# Side-chain requirements of a minibinder against an AraC-type DNA-binding protein

The target, an AraC-type DNA-binding protein from Prevotella sp. tc2-28, or possibly one domain of it, has the sequence: MCICTHKLSINCNMFSLVPIHFTEHHDVGFYASQLCITPRYLSQIAREVSGRTVVDYINQMLLMETSYLLQQTSLPIADIAVRLHFSETASLTRFFTRMKGVNPREFRKGR

The starting design is a 64-residue minibinder: QFFSNMSSPEYRELKEEFERAVDAGDARKLLRVWRRAYEIMGPDDFIEFMGETFPRFMEIVFNQ

Computed backbone of the complex, before any changes:
Amino acid sequence: MCICTHKLSINCNMFSLVPIHFTEHHDVGFYASQLCITPRYLSQIAREVSGRTVVDYINQMLLMETSYLLQQTSLPIADIAVRLHFSETASLTRFFTRMKGVNPREFRKGR
Amino acid sequence: QFFSNMSSPEYRELKEEFERAVDAGDARKLLRVWRRAYEIMGPDDFIEFMGETFPRFMEIVFNQ
């Protein structure tokens, strides 16, 4: 379903979609398609309105959810990767290490 | 900025729950509030709710 294309509505609509879909859809292309605009235009709007890219928001949401699951559950890292729709455990590990500076196993142990 | 013309008791309840989740730093509760809002609000009402709550959430998330 396509949503309104006004710049402020587009930005608010994007922020409405990210919290709902971020665990299943990590790419800006999904969100742009839901809004019936190009990924380039969506990224332009996000920067103009908020000063941050759509990818920044998606990654912060994924980081937050990953950190929560590492700290508050005993789920194996592989199961976290499946739950958050990373293509493989290594993809989650690389993402988390890039964002937090420590791998998921060390984060869970030291936190 | 959204105002009290979002007058539904459900809006007020969700906003209050959002504020409590922010105060507690409970990421899963924050997301649950938004998912519940998405399910029960019409599209325009949900956009208004997100416009009020999302900047506050992102300030906290990017300051963590």

The site is largely helical. The binder's second and third helices cover a mostly hydrophobic surface that includes target C12, F15, P19, Y57, M61 and M64, along with the charged or polar R52, D56, Q60 and E65. All structures and outcomes here are computed, and none rests on a measured affinity. Each mutant is made from the running best, initially the starting design, and compared with it.

## 1. R28E

Binder R28, in helix 2, forms a salt bridge with target E65 and rests against Y68. Reversing its charge leaves predicted affinity about the same, and the starting design stays. Glutamate loses the bridge but still meets Y68, suggesting that the charge pair contributes little.

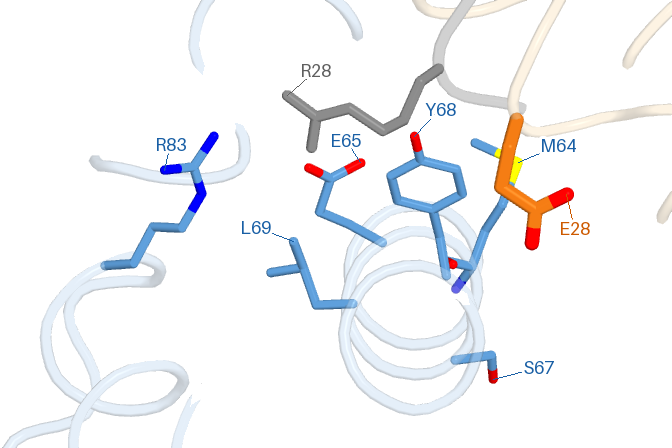
R28E near target E65 and Y68, with the old side chain in gray, the new in orange and target residues in blue. Here and below, any dashes link polar atoms that lie close in one sampled model; the text goes by what most predictions agree on, which may be fewer bonds.

## 2. F62R

Binder F62, late in helix 3, lies against target R52, D56, Y57 and Q60. Arginine is expected to hurt and is not kept. No reliable pose emerges, but losing an aromatic ring and placing a positive charge near target R52 are plausible causes.

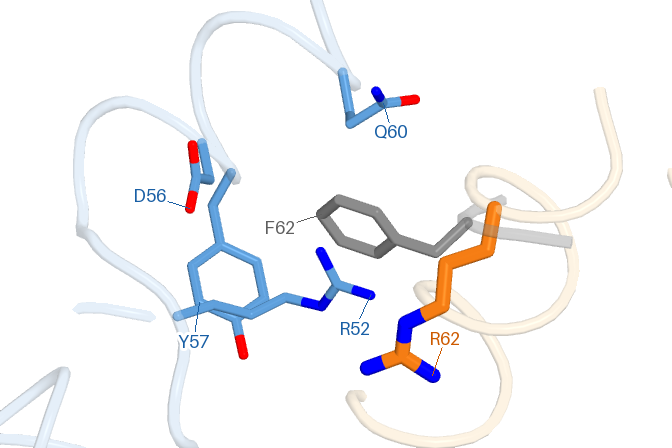
F62R overlaid on the earlier pose, beside target R52, D56, Y57 and Q60.

## 3. R28W+F46Q+V61G

Binder R28 contacts target E65 and Y68, while F46 and V61 in helix 3 meet target S16 and Q60, respectively. The prediction is essentially unchanged, so the starting design remains. Tryptophan retains Y68, glutamine grazes S16 and I20, and the glycine backbone hydrogen-bonds to Q60. The individual effects may be small or may cancel.

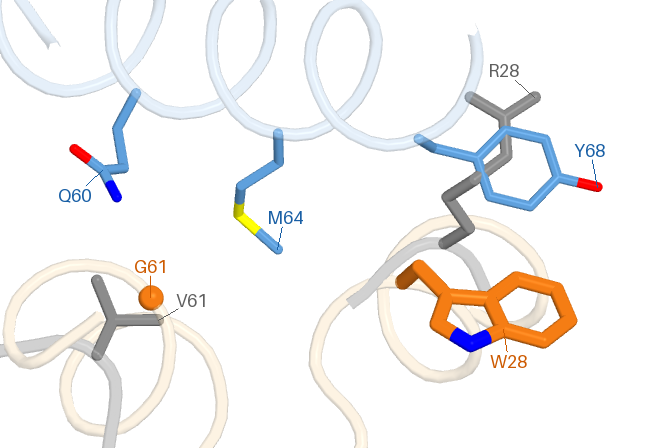
R28W and V61G near target Q60, M64 and Y68, with the old binder overlaid on the new pose.

## 4. A27I

Binder A27, in helix 2, touches target M64. Isoleucine brings a large predicted gain, making this mutant the running best. Its larger hydrophobic side chain probably covers M64 more fully. Elsewhere, binder F54 gains target V18 and M61, and binder E59 forms a salt bridge with target R52, although binder L31 leaves M61 and M64.

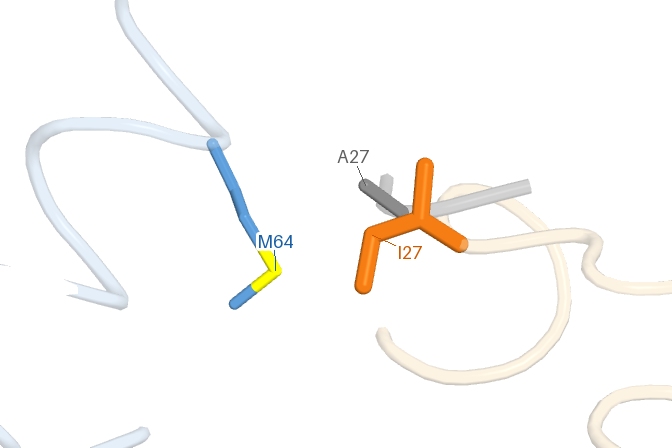
A27I beside target M64.

## 5. R28K+F46V+E59W

Binder R28 and E59 form salt bridges with target E65 and R52, and binder F46 meets target S16 and I20. Predicted affinity is much lower, and the mutant is dropped. Without a dependable pose the cause is unclear, though removing the R52 bridge and introducing valine, a modest helix former, could both contribute.

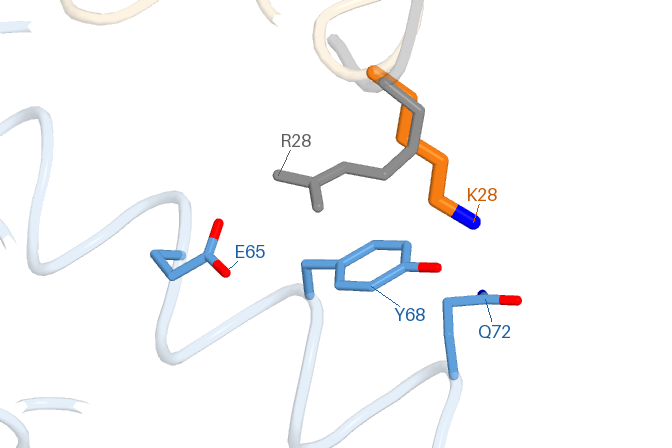
R28K overlaid on the earlier pose, near target E65, Y68 and Q72.

## 6. F54I+V61L+F62W

In helix 3, binder F54 contacts target F15, V18, P19, Y57 and M61. Binder V61 meets target Q60 and M64, and binder F62 covers target R52, D56, Y57 and Q60. Together the mutations are expected to help, and all three join the running best.

The pose shifts, placing isoleucine on target C12 and F15. Leucine adds target Y57 and M61, while tryptophan keeps its predecessor's partners. Fuller packing around Y57 may be responsible, but no mutation can be credited alone.

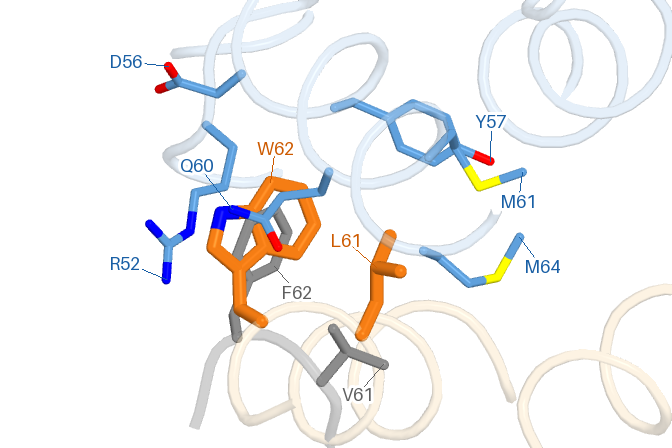
F62W and V61L among target R52, D56, Y57, Q60, M61 and M64.

## 7. W34F

Binder W34, in helix 2, rests on target F15. Phenylalanine makes little predicted difference, so tryptophan stays. In a shifted pose the smaller ring meets target P19, and binder Y38 and F46 reach target I20, perhaps offsetting the contacts lost.

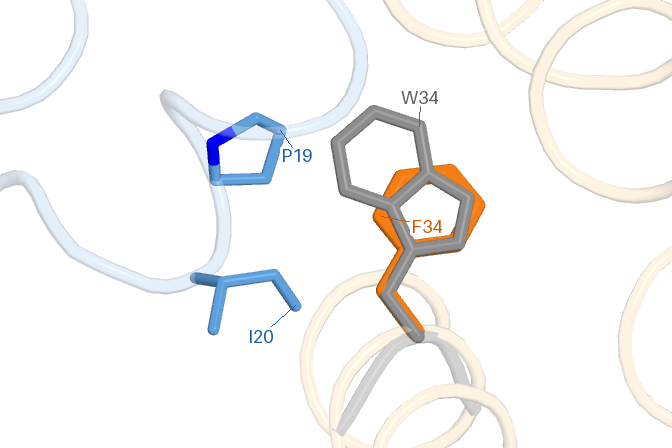
W34F near target P19 and I20, with the old binder overlaid on the new pose.

## 8. L31A+F46P+Q64S

Binder L31 in helix 2 touches target P19, binder F46 meets target S16, and the binder's terminal Q64 grazes target M64 and K100. The result is a large predicted loss, and none is retained. The complex cannot be modelled reliably. Proline may disrupt helix 3 and alanine removes hydrophobic bulk, but their effects are not separated.

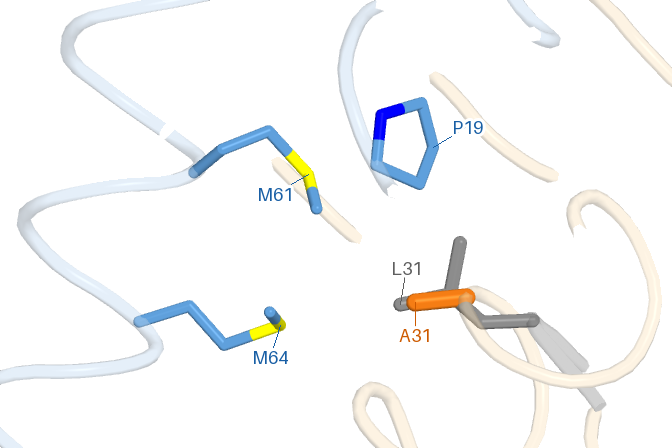
L31A near target P19, M61 and M64.

## 9. I54V

Binder I54 sits against target C12 and F15. With valine, predicted affinity is far lower, so isoleucine stays. Valine only brushes target F15 and Y57, and the pose shifts, moving binder W34 from F15 to P19. Isoleucine's extra carbon seems to help seat the helix.

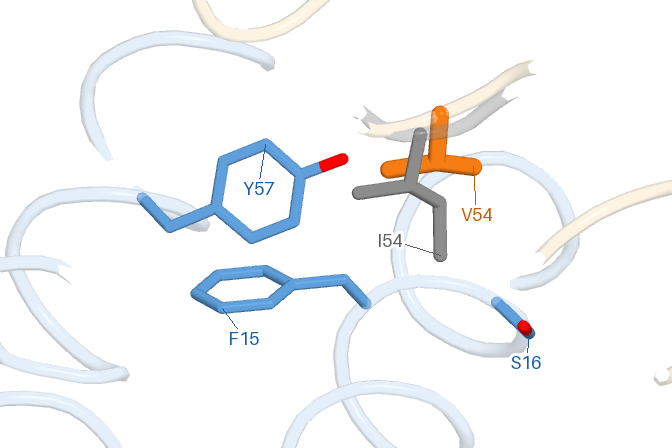
I54V near target F15, S16 and Y57, with the old binder overlaid on the new pose.

## 10. Y38H

Binder Y38, in helix 2, has no persistent target contact in the running best. Histidine gives a large predicted gain and is carried forward. It also lacks a steady partner, but binder W62 now hydrogen-bonds to target D56, and binder Q64 meets target L63 and bonds to the M64 backbone. The effect appears indirect, and the contacts do not explain how it arises.

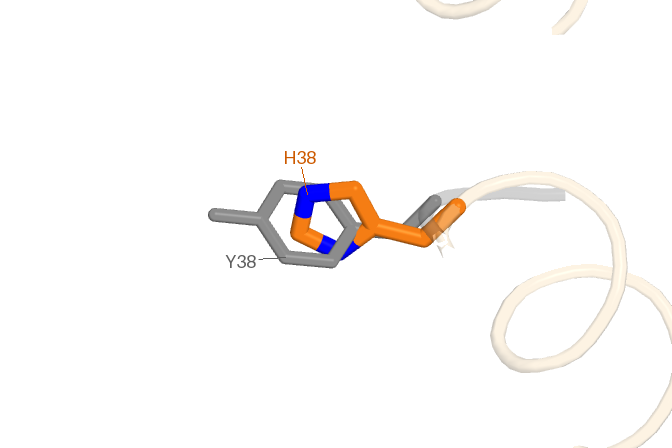
Y38H, with no target residue close enough to draw.

## 11. W34I

Binder W34 still lies on target F15. Isoleucine is expected to hurt considerably and is set aside. It only skims target P19 and I20, while binder L31 loses target M61 and M64. Since phenylalanine was tolerated earlier, this position probably needs a broad aromatic face.

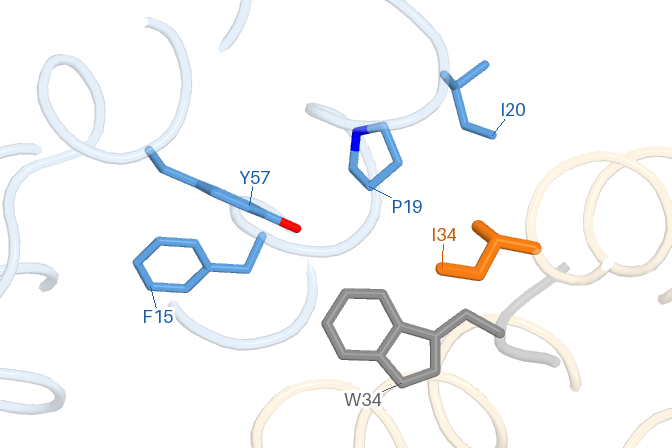
W34I near target F15, P19, I20 and Y57.

## 12. F57I

Binder F57, in helix 3, contacts the rings of target F15 and Y57. The mutation yields a predicted loss, leaving the running best unchanged. Isoleucine holds no steady target contact, presumably because it lacks the ring's reach.

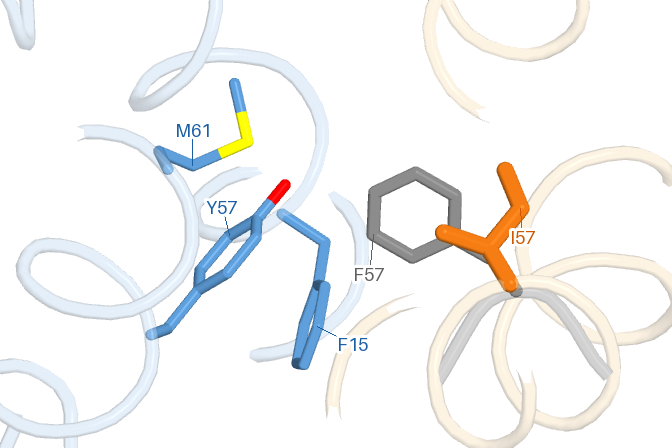
F57I near target F15, Y57 and M61.

## 13. L61Y

Binder L61 nestles among target Y57, Q60 and M61. Predicted affinity falls sharply with tyrosine, and leucine is kept. No trustworthy pose is found, but a bulky ring with a polar tip may fit this space poorly.

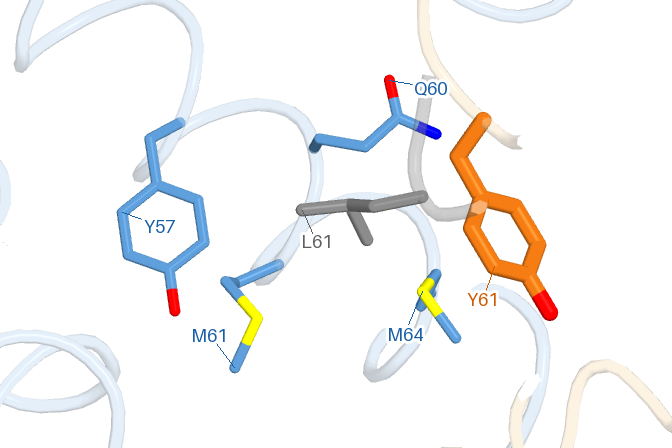
L61Y near target Y57, Q60, M61 and M64.

## 14. R28M+M50E+F57Y

Binder R28 meets target E65 and Y68, binder M50 in helix 3 covers target C12, F15 and S16, and binder F57 touches target F15 and Y57. A large predicted loss rules out the combination, which has no reliable pose. Burying glutamate near F15 is a plausible cause, though the other mutations may contribute.

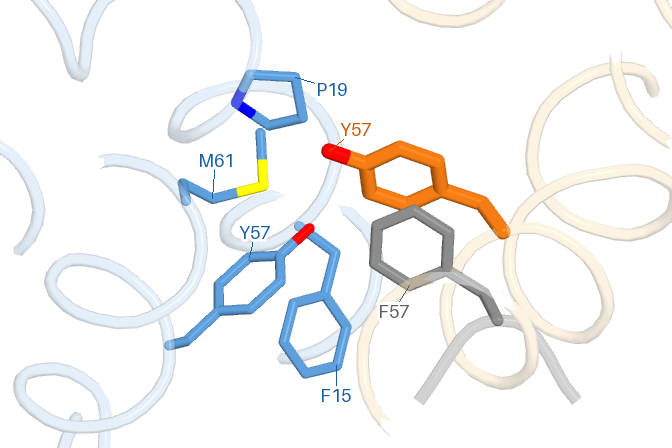
F57Y near target F15, P19, Y57 and M61.

## 15. F57Q

Binder F57 spans target F15 and Y57. Glutamine is expected to hurt greatly and is not adopted. It touches and hydrogen-bonds to target Y57 but gives up F15, and binder W62 and Q64 lose hydrogen bonds. As with isoleucine, the missing ring seems to matter.

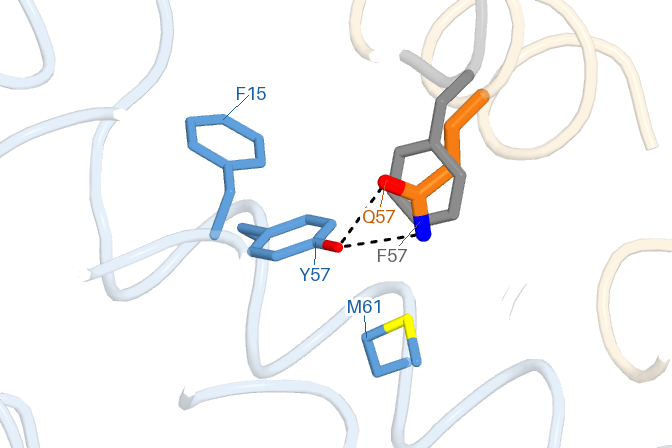
F57Q near target F15, Y57 and M61.

## 16. L61N

Binder L61 presents a nonpolar surface to target Y57, Q60 and M61. Asparagine produces a large predicted loss, so the running best stands. The pose is uncertain, but asparagine is close to leucine in size, which points to the cost of burying a polar amide.

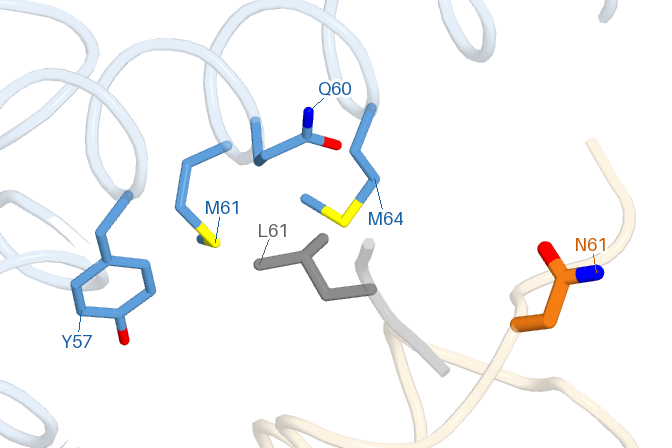
L61N overlaid on the earlier pose, near target Y57, Q60, M61 and M64.

## 17. I54T

Binder I54 contacts target C12 and F15. Predicted affinity is much lower with threonine, which is discarded. It keeps F15 but misses C12, and binder W62 loses its hydrogen bond to target D56. A shorter, more polar side chain probably fills this hydrophobic spot less well.

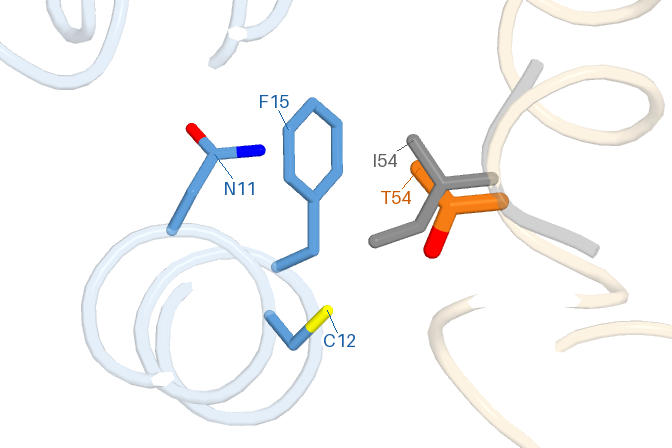
I54T near target N11, C12 and F15.

## 18. I27Y

Binder I27 leans on target M64. Tyrosine is expected to hurt substantially, and isoleucine remains. The new residue still touches M64 and hydrogen-bonds to target E65 and the backbone of both. However, binder L31 leaves M64, and binder W62 and Q64 lose hydrogen bonds, suggesting that accommodating the ring disturbs the wider interface.

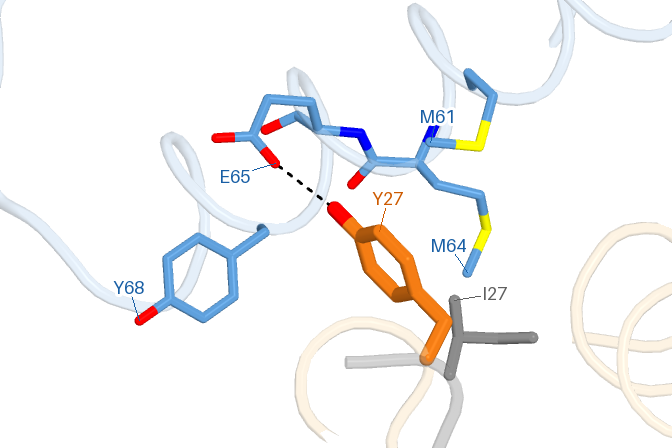
I27Y near target M61, M64, E65 and Y68.

## 19. I54V

Binder I54, against target C12 and F15, is again shortened to valine, now with binder H38 present. The predicted loss is again large, and the mutant is dropped. No dependable pose results this time, but the repetition supports the inference that valine is too short.

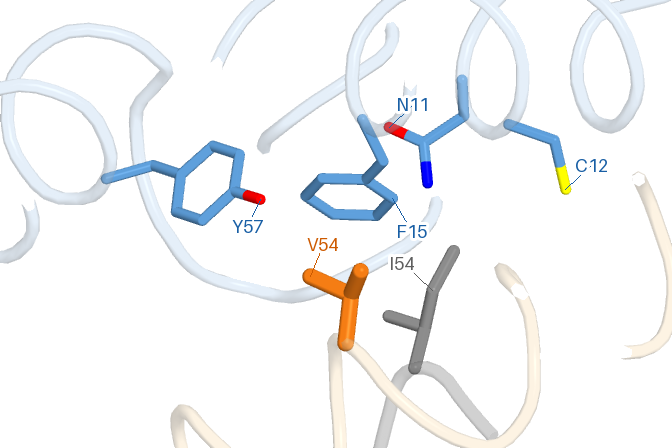
I54V near target N11, C12, F15 and Y57.

## The overall best and what the predictions favor

The overall best is mutant 10, carrying A27I+Y38H+F54I+V61L+F62W, with a confidently modelled interface and a large predicted gain over the start. Its sequence is: QFFSNMSSPEYRELKEEFERAVDAGDIRKLLRVWRRAHEIMGPDDFIEFMGETIPRFMEILWNQ

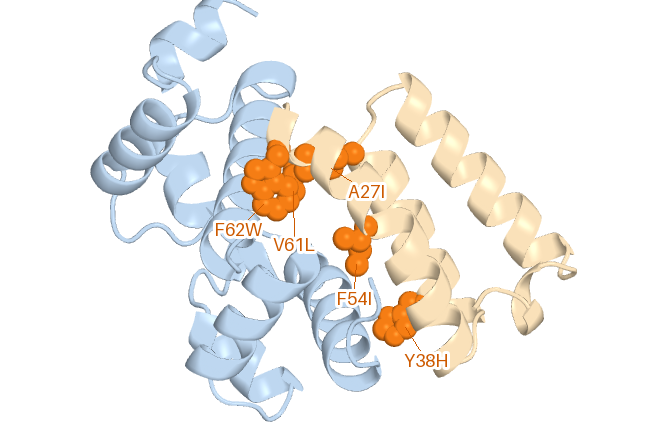
The final complex, with the target in pale blue, the binder in pale orange and side chains that differ from the start as orange spheres.

The predictions favor a closely fitted hydrophobic face on two binder helices. Helix 2 does best with isoleucine at 27 against target M64 and an aromatic ring at 34 near target F15 and P19. Histidine is favored over tyrosine at 38 for unexplained reasons, while the salt bridge from 28 appears dispensable, at least in the starting design.

On helix 3, they favor isoleucine at 54 against target C12 and F15, phenylalanine at 57 across target F15 and Y57, leucine at 61 among target Y57, Q60 and M61, and an aromatic residue at 62 beside target R52 and D56. Binder L31, F46 and M50 add packing, though none is tested alone.

The changes to avoid, by these predictions, are residues smaller than isoleucine at 54, loss of the ring at 34, 57 or 62, tyrosine at 27 or 61, and polar amides at 57 or 61. On this surface, a new hydrogen bond is not expected to make up for poorer hydrophobic fit.